# Sequential interface substitutions in an antibody Fv against a putative gamma-glutamylcyclotransferase

The target is a putative gamma-glutamylcyclotransferase from Chloroflexota.

Target sequence: MFNILFTYGTLQYPDVQQAVFGRVTQMTPDILDGFIKEQIVLGDNSYPIIRQNPKTFVIGKRMQVTPEELVLIDRYETSAYRRIRVTLRSGLSAWVYCE

Starting antibody Fv, each chain numbered sequentially: VH: QVQLVQSGAEVKKPGSSVKVSCKASGGTFSSLVFSWVRQAPGQGLEWMGGIKASLGRANYAQKFQGRVTITADESTSTAYMELSSLRSEDTAVYYCARWDKGYRALDFWGQGTLVTVSS VL: DIQMTQSPSSLSASVGDRVTITCRASQSVMKFRNWYQQKPGKAPKLLIYAASSLQSGVPSRFSGSGSGTDFTLTISSLQPEDFATYYCQQGFIEPYTFGQGTKVEIK

Modelled complex:
């Protein structure tokens, strides 16, 4: 059994995928409508977040992950994010991490 | 800058519980991510768990799952760590620290709270 | 959980010495390699984050290097205020585990 995860940040990178859940997976471009992507800058680093905003959208990629892989990804995304269910522009139901 | 001030030292009996507080000042409390780290006497540092204040969702290291509860109270700008079923090996200094999502590091630390568990 | 193995557990050195402390992670932690300094009776202090970035106020004699699995903290010329215990930590995946520490003592 597998889930669809929509990612707009570092999980798009193959080296991150390999380190987090032990494989590199095929990714497909997709869009999340009704959200806006913002960049949070702290010192020399930055990271993306998304928030609801009915007037815009977020460009990202979707991938297939197992429930076990989602547990590992949760540990990477940490308690700083929550995982919610969304419908992508493609019509697919997916998980996404947001604040 | 963020400052973290913890509650005072406690002496506890085995089997009881302790609740340590961590009051934050500076920054926006709802945006803070806290970690709790302990250090037994003469020993190293051990990450116990963390919480994002606005979400109220805590994650725990497996070793502490079931005995530790981490919470946050926005109205008092205070995070809490409660450890139950105390044993002598829980004698340690307990630190709260801010997790910086960008650096992925603990960049500001409370002064620590000594919890002594003696029979 | 990602195991962090730090060596040596202690070392003796003189002011002016080059000191190297090593840390091995049980899997790659990519760039999320942190170093902390702790003096007796005090909370740990962040020295290095993201592999090699110095926290504000940390002297340039401290440097981090290595890979996602084998990395080092180097103090190029040890100063009197550097006698402390040093911890590596991975910031990659919860739980954010620490090495067991390296105590740096005056020779």
């Amino acid at each position: 059994m597998f889930n669809i995860l929509f990612t707009y940040g570092t999980l798009q990178y193959p080296d991150v995928q390999q380190a987090v859940f032990g494989r590199v997976t095929q990714m497909t471009p997709d869009i999340l409508d009704g959200f806006i992507k913002e960049q949070i800058v702290l010192g020399d680093n930055s990271y993306p977040i998304i928030r609801q905003n009915p007037k815009t959208f977020v460009i990202g990629k979707r991938m297939q992950v197992t429930p076990e892989e989602l547990v590992l990804i949760d540990r990477y995304e940490t308690s700083a994010y929550r995982r919610i269910r969304v419908t992508l522009r493609s019509g697919l139901s997916a998980w996404v991490y947001c604040e | 800058q963020v400052q973290l001030v913890q509650s005072g030292a406690e002496v506890k009996k085995p089997g009881s519980s302790v609740k340590v507080s961590c009051k934050a000042s500076g920054g926006t409390f709802s945006s803070l991510v806290f970690s709790w780290v302990r250090q037994a006497p003469g020993q190293g540092l051990e990450w116990m768990g963390g919480i994002k204040a606005s979400l109220g969702r805590a994650n725990y290291a497996q070793k502490f799952q079931g005995r530790v509860t981490i919470t946050a109270d926005e109205s008092t700008s205070t995070a809490y760590m409660e450890l139950s079923s105390l044993r002598s090996e829980d004698t340690a200094v307990y630190y709260c620290a801010r997790w910086d999502k960008g650096y992925r590091a603990l960049d500001f630390w409370g002064q620590g709270t000594l919890v002594t568990v003696s029979s | 959980d990602i195991q962090m193995t730090q060596s040596p557990s202690s070392l003796s050195a003189s002011v002016g010495d080059r000191v190297t402390i090593t840390c091995r992670a049980s899997q790659s932690v990519m760039k999320f390699r942190n170093w902390y300094q702790q003096k007796p009776g005090k909370a740990p202090k962040l020295l290095i984050y993201a592999a090699s970035s110095l926290q504000s106020g940390v002297p340039s004699r401290f440097s981090g290097s290595g890979s996602g699995t084998d990395f080092t903290l180097t103090i190029s010329s040890l100063q009197p205020e550097d006698f402390a215990t040093y911890y590596c930590q991975q910031g990659f995946i919860e739980p954010y585990t620490f090495g067991q520490g390296t105590k740096v003592e005056i020779k």

All structures and binding effects described here come from computation; none was measured in an experiment.

1. The first mutant carries the light-chain substitutions Y49N and A50Y. It is predicted to be deleterious relative to the starting design, which remains the best design so far. Light-chain Y49 lightly contacts target D44 and N45, and light-chain A50 touches N45. In the mutant, neither N49 nor Y50 keeps a steady contact with the target. The shorter N49 probably reaches less far than tyrosine, while the added bulk of Y50 finds no partner.

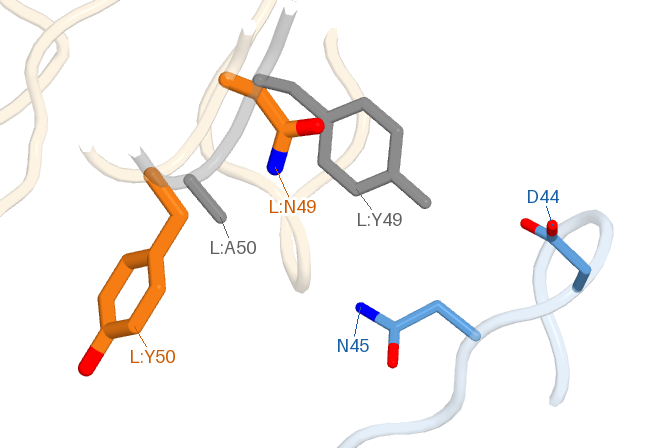
Light-chain Y49N and A50Y near target D44 and N45, with the old side chains in gray, the new ones in orange and the target residues in blue. Dashes in these pictures mark polar contacts in a single prediction; a bond that most other predictions lack is treated as absent in the text.

2. Heavy-chain G50L and K101L are combined next. The pair is predicted to be neutral, and neither substitution is carried forward. Heavy-chain K101 lies against target Y47, A80 and Y81, whereas L101 retains only A80. Heavy-chain L50 lightly touches T78, S79 and A80, where G50 touched S79 alone. Light-chain E94 also loses its packing against R75. The small gain around position 50 may offset the contacts lost elsewhere.

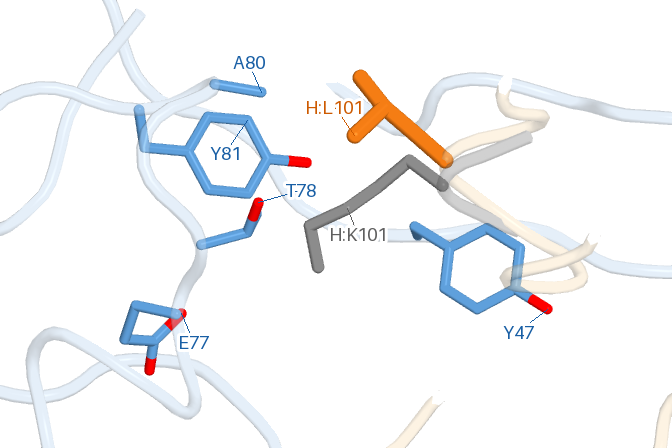
Heavy-chain K101L near target Y47, E77, T78, A80 and Y81.

3. This mutant pairs heavy-chain V33S with light-chain F92Y. The modelled interface deteriorates strongly, and the best design so far stands. Before the change, heavy-chain V33 rests on target A80, and light-chain F92 covers A19, V20 and Y76. Both substitutions add a hydroxyl group to a nonpolar site, which may be unfavorable. No reliable binding pose is obtained, however, so the contacts cannot show which substitution matters.

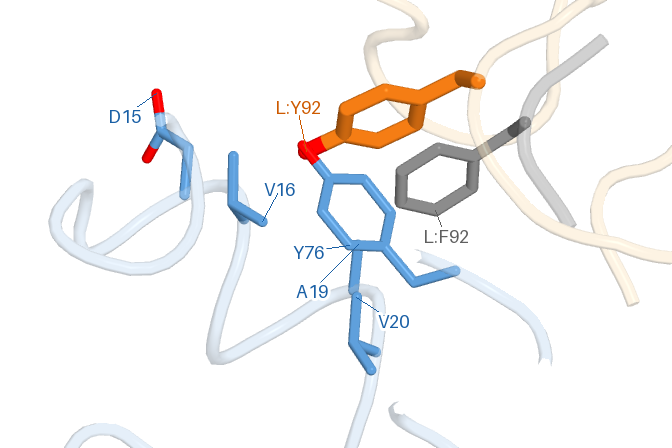
Light-chain F92Y near target D15, V16, A19, V20 and Y76.

4. With heavy-chain Y103D and light-chain I93P, predicted affinity decreases greatly, and both substitutions are set aside. Heavy-chain Y103 packs against target L42 and G43, and light-chain I93 against R75 and Y76. Aspartate replaces a large aromatic surface with a small charged group, a plausible cost beside L42. Again the mutant has no dependable pose, so the contribution of each substitution remains open.

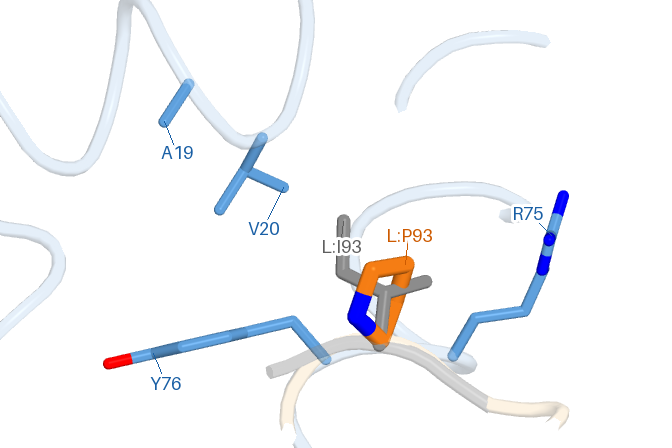
Light-chain I93P, laid onto the earlier design's pose, near target A19, V20, R75 and Y76.

5. Heavy-chain L55F and D100N together are predicted to be highly beneficial, and this mutant becomes the best design so far. Heavy-chain L55 contacts target Y81 and R82; F55 keeps both and adds A80 and E99. Position 100 lightly touches L42 before and after. The gain comes despite the loss of light-chain Q27's hydrogen bond to the backbone of A19 and of light-chain E94's packing on R75. The larger aromatic ring probably contributes through its wider contact, although D100N is not tested separately.

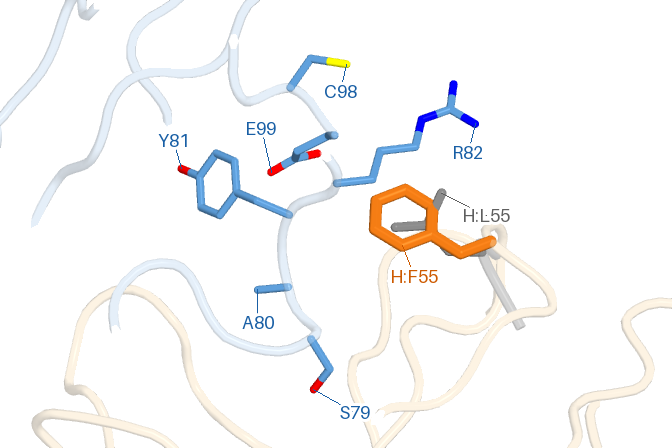
Heavy-chain L55F near target S79, A80, Y81, R82, C98 and E99.

6. Heavy-chain R57K and G102E are now introduced into the improved design. The combination is expected to reduce affinity and is not retained. Heavy-chain R57 makes only slight contact with target R82, and K57 makes no steady contact. Heavy-chain E102, by contrast, gains packing on L42 and Y47 and a hydrogen bond to Y47, where G102 had only light contacts. Light-chain E94 loses its packing on S79. The new contacts at position 102 evidently do not compensate, and the model does not make clear why.

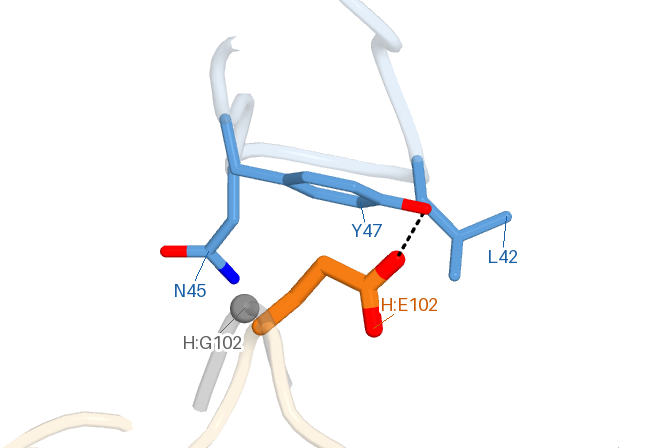
Heavy-chain G102E near target L42, N45 and Y47.

7. The next mutant contains heavy-chain K52R and light-chain Y96W, and its modelled interface deteriorates sharply; the best design so far is unchanged. The local contacts do not predict this. Heavy-chain R52 preserves the salt bridge of K52 with target E99, packs on A80 and E99, and hydrogen-bonds to the backbone of A80. Light-chain W96 still packs on T78, as Y96 did. Nearby, however, heavy-chain R104 no longer packs on Y76, and light-chain E94 no longer packs on S79. The bulk of tryptophan may disturb its surroundings, but this is only an inference.

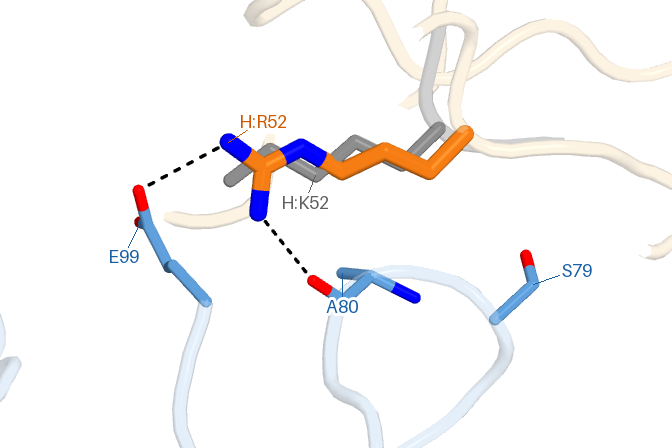
Heavy-chain K52R near target S79, A80 and E99.

8. Light-chain F32Y and I93M are tested together. Predicted affinity increases, and the mutant replaces the best design so far. Light-chain M93 keeps the contacts of I93 with target R75 and Y76 and extends to L72. Light-chain Y32 gains a light touch on Y76, where F32 had no steady contact. The longer, nonpolar methionine probably suits this helix surface, though a contribution from Y32 cannot be excluded.

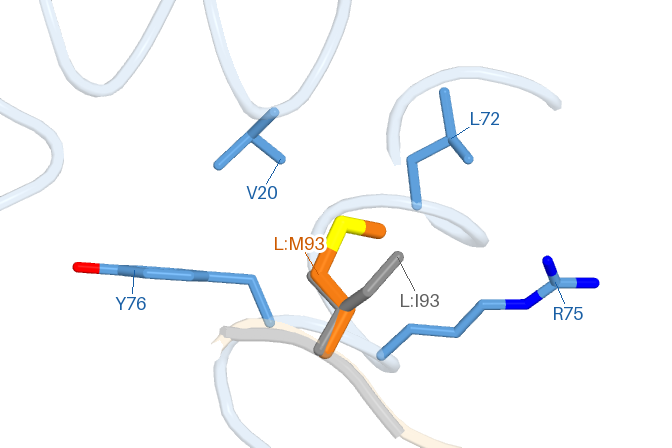
Light-chain I93M near target V20, L72, R75 and Y76.

9. Heavy-chain N59T and Y103V are predicted to be deleterious in combination, so the preceding design is kept. Heavy-chain N59 both packs on target S79 and hydrogen-bonds to it; T59 only packs. Heavy-chain V103 shifts from L42 to N45. Several neighbors also weaken: heavy-chain V33 leaves S79, the backbone hydrogen bond of heavy-chain G50 to S79 disappears, and heavy-chain F55 loses A80. The lost polar contact with S79 is a likely part of the cost.

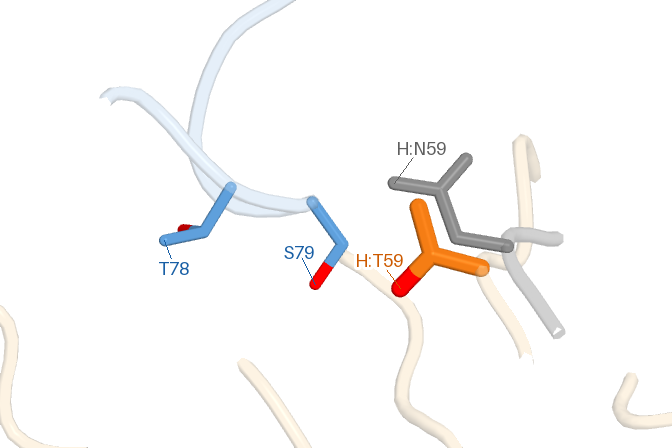
Heavy-chain N59T near target T78 and S79.

10. A triple mutant combines heavy-chain N59G and K101N with light-chain F92L. It is expected to bind less well than the best design so far, which is retained. Heavy-chain G59 has no side chain with which to replace N59's contacts to target S79. Heavy-chain N101 loses Y81 but keeps Y47 and A80, while light-chain L92 keeps Y76 but loses A19 and V20. New contacts from heavy-chain K52 to A80, N100 to L42 and the G102 backbone to N45 do not offset these losses. Reduced side-chain size at all three positions is a reasonable common explanation.

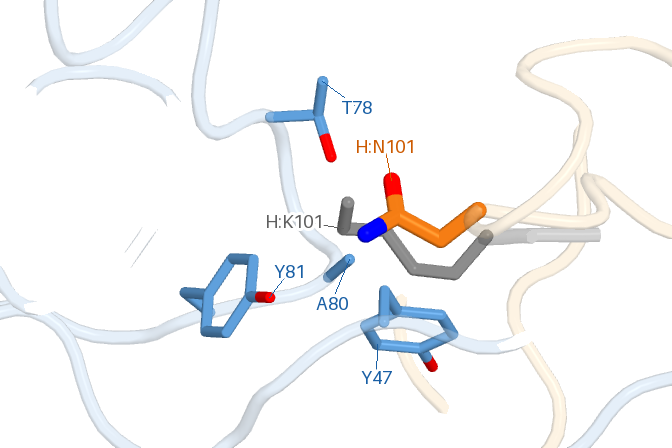
Heavy-chain K101N near target Y47, T78, A80 and Y81.

11. Heavy-chain F55L and light-chain E94H follow, and the modelled interface deteriorates; neither is adopted. Heavy-chain L55 touches only target R82, compared with A80, Y81, R82 and E99 for F55. Light-chain H94 retains the backbone pairing with R75 and hydrogen-bonds to T78, but gives up E94's hydrogen bonds and packing at S79. A new salt bridge between light-chain D1 and R75 does not rescue the mutant. The smaller nonpolar surface at position 55 probably contributes, alongside an unresolved effect at position 94.

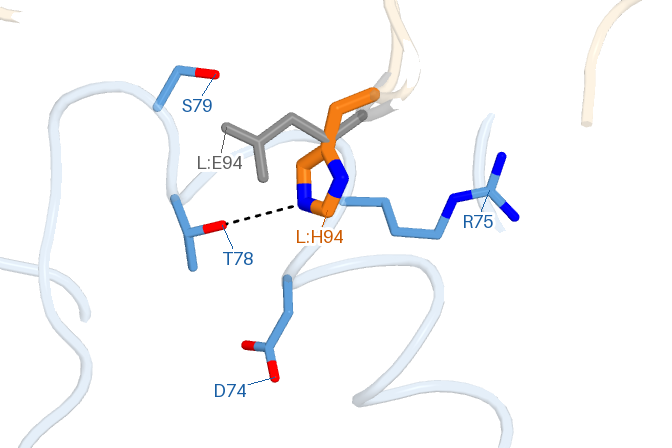
Light-chain E94H near target D74, R75, T78 and S79.

12. When heavy-chain K101P is combined with light-chain F92L, predicted affinity decreases, and the best design so far is preserved. Heavy-chain P101 still packs on target Y47 and A80, losing only Y81. Light-chain L92 again contacts Y76 without A19 or V20. Hydrogen bonds to S79 from heavy-chain G50 and N59 and light-chain E94 are also lost. Leucine's lack of an aromatic ring may explain the reduced coverage at position 92, but the two substitutions are not separated.

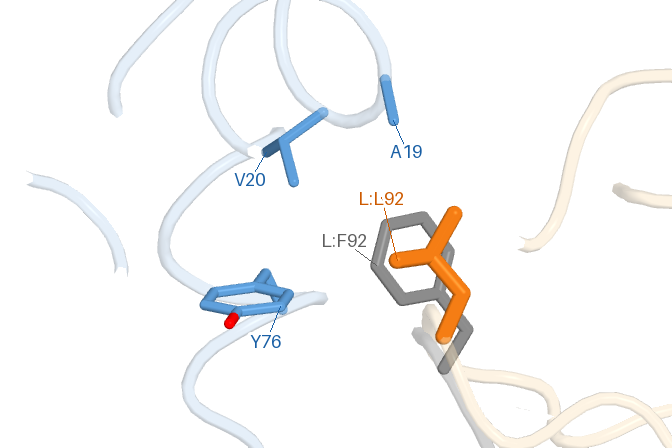
Light-chain F92L near target A19, V20 and Y76.

13. Heavy-chain F55Y and K101R are joined by light-chain M93I. The combination is predicted to be strongly deleterious and is rejected. Heavy-chain Y55 gains a hydrogen bond to the backbone of target E99 but loses contact with A80 and Y81. Heavy-chain R101 loses A80, and light-chain I93 loses L72. The hydroxyl of tyrosine may fit poorly where the phenyl ring of F55 packed, but three simultaneous changes prevent any firm assignment.

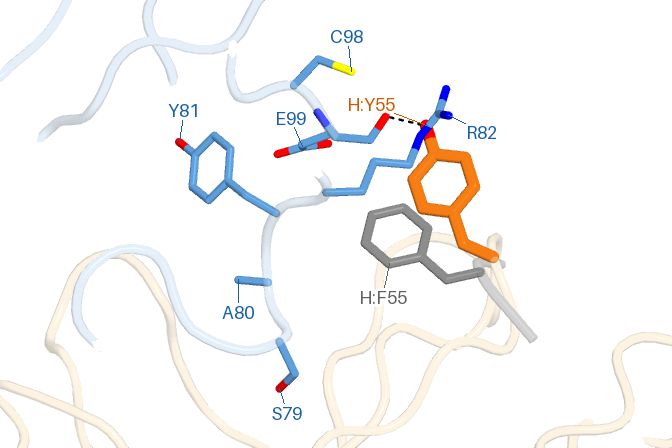
Heavy-chain F55Y near target S79, A80, Y81, R82, C98 and E99.

14. In this mutant, heavy-chain K52H and R104K accompany light-chain F92Y. A large loss of affinity is predicted, and the best design so far remains in place. Heavy-chain H52 packs on target A80 but loses the salt bridge of K52 with E99. Heavy-chain K104 keeps the hydrogen bond to the backbone of Y76 but not the packing on that residue. Light-chain Y92 retains every contact of F92 and adds hydrogen bonds to the backbone of A19 and V20, so its own contacts do not explain the decline. The lost charge pairing at position 52 is one plausible cause.

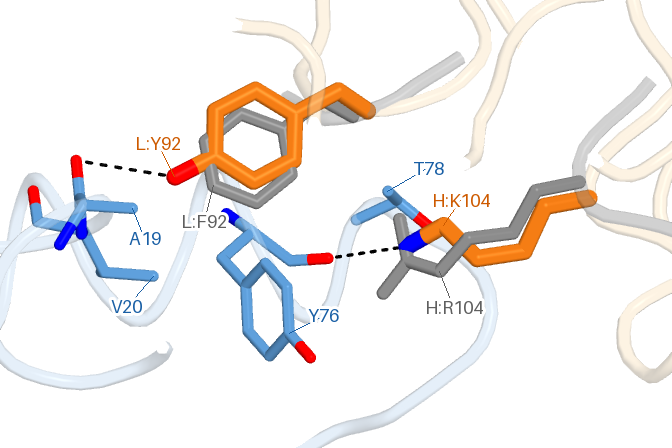
Light-chain F92Y and heavy-chain R104K near target A19, V20, Y76 and T78.

15. Heavy-chain V33L is paired with light-chain F92Y, and the predicted effect is again severely deleterious; the design is not advanced. Heavy-chain V33 had packed on target S79 and A80, and light-chain F92 on A19, V20 and Y76. The extra size of leucine may not be accommodated at position 33. As no trustworthy pose emerges, neither that idea nor the role of Y92 can be checked.

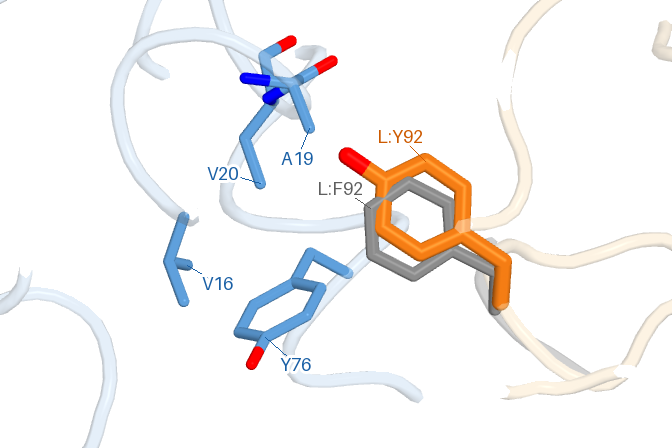
Light-chain F92Y near target V16, A19, V20 and Y76.

16. Heavy-chain R104Y is combined with light-chain Y32D and E94Q. This mutant is expected to lose much of its affinity, and the earlier design is kept. Heavy-chain Y104 hydrogen-bonds to target S79 instead of engaging Y76. Light-chain D32 makes no steady contact, and Q94 keeps the backbone pairing with R75 and the packing on T78 but loses S79. Heavy-chain V33 also separates from S79 and A80. Loss of the charged side chains at positions 104 and 94 may contribute, without isolating either.

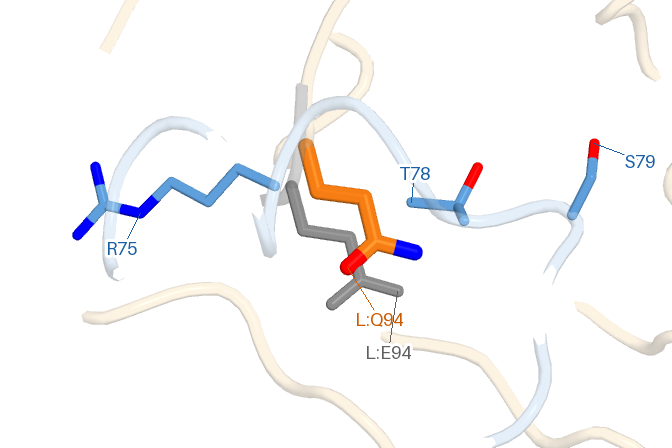
Light-chain E94Q near target R75, T78 and S79.

17. Heavy-chain F55Y returns, now with R104D. Predicted affinity falls, and the best design so far is not replaced. Heavy-chain Y55 contacts only target R82, while D104 loses both the hydrogen bond to the backbone of Y76 and the packing on its side chain. Light-chain Y32 gains a hydrogen bond to Y76, which does not compensate. Replacing a long, positively charged side chain with a short, negatively charged one is a likely disadvantage at position 104.

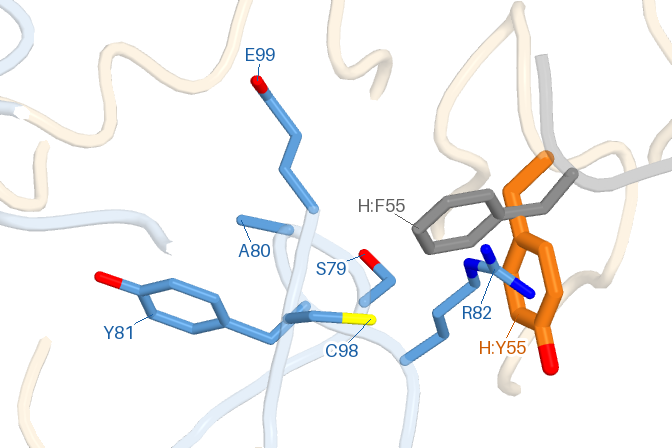
Heavy-chain F55Y near target S79, A80, Y81, R82, C98 and E99.

18. Three heavy-chain substitutions, K52R, K101P and Y103A, are made together. The mutant is predicted to be beneficial and becomes the best design so far. Heavy-chain R52 exchanges the salt bridge with target E99 for hydrogen bonds to Y47 and to the backbone of A80. Heavy-chain P101 keeps Y47 and A80, while A103 only grazes N45. Heavy-chain N100 now packs on L42, and light-chain Y49 packs on and hydrogen-bonds to N45; heavy-chain N59 loses its hydrogen bond to S79. Less bulk at position 103 may permit these neighboring contacts, but the three effects are not separated.

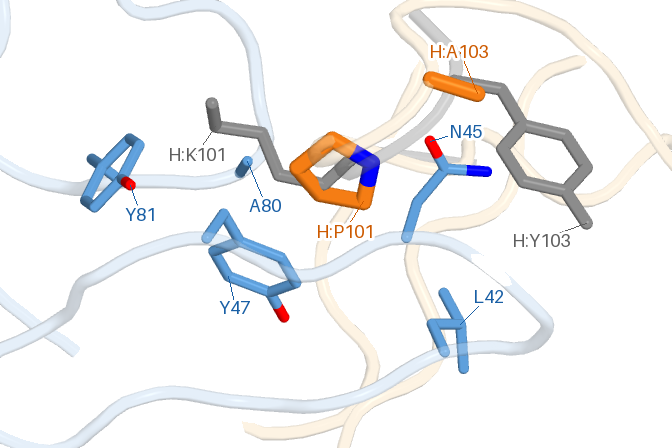
Heavy-chain K101P and Y103A near target L42, N45, Y47, A80 and Y81.

This last mutant is the overall best, with a predicted affinity far above that of the starting design. It combines heavy-chain K52R, L55F, D100N, K101P and Y103A with light-chain F32Y and I93M.

Final antibody Fv: VH: QVQLVQSGAEVKKPGSSVKVSCKASGGTFSSLVFSWVRQAPGQGLEWMGGIRASFGRANYAQKFQGRVTITADESTSTAYMELSSLRSEDTAVYYCARWNPGARALDFWGQGTLVTVSS VL: DIQMTQSPSSLSASVGDRVTITCRASQSVMKYRNWYQQKPGKAPKLLIYAASSLQSGVPSRFSGSGSGTDFTLTISSLQPEDFATYYCQQGFMEPYTFGQGTKVEIK

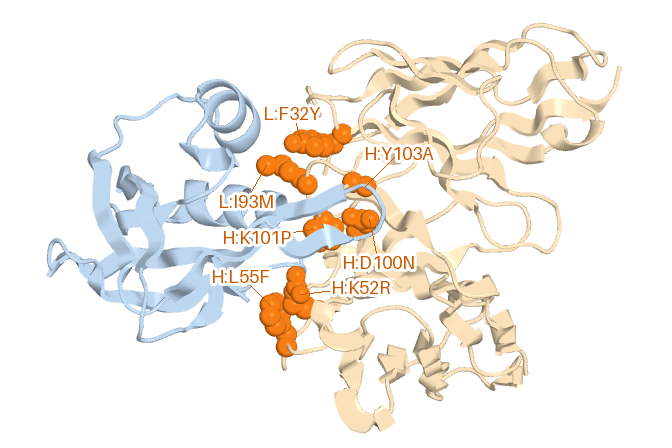
The whole final complex, with the target in pale blue, the binder in pale orange and the side chains that differ from the start shown as orange spheres.

**What this target wants from a binder.** The predictions favor a broad nonpolar surface flanked by selected polar contacts. On the heavy chain, position 55 favors phenylalanine against target A80, Y81, R82 and E99; leucine and tyrosine appear there only in weaker combinations. Position 104 favors arginine at Y76, since lysine, tyrosine and aspartate all accompany losses. Position 59 favors asparagine beside S79 over threonine or glycine. A basic residue suits position 52, although arginine appears in both a poor and a favorable combination. Position 101 tolerates several side chains, with its outcome depending on the accompanying substitutions.

On the light chain, position 92 favors phenylalanine across A19, V20 and Y76, and position 93 favors methionine, which reaches L72. Position 94 favors glutamate near S79. The predictions advise against aspartate at heavy-chain position 103 or 104, proline at light-chain position 93, and the loss of aromatic surface at heavy-chain position 55 or light-chain position 92. Most of these preferences rest on combined substitutions, so they remain provisional until each change is tested alone.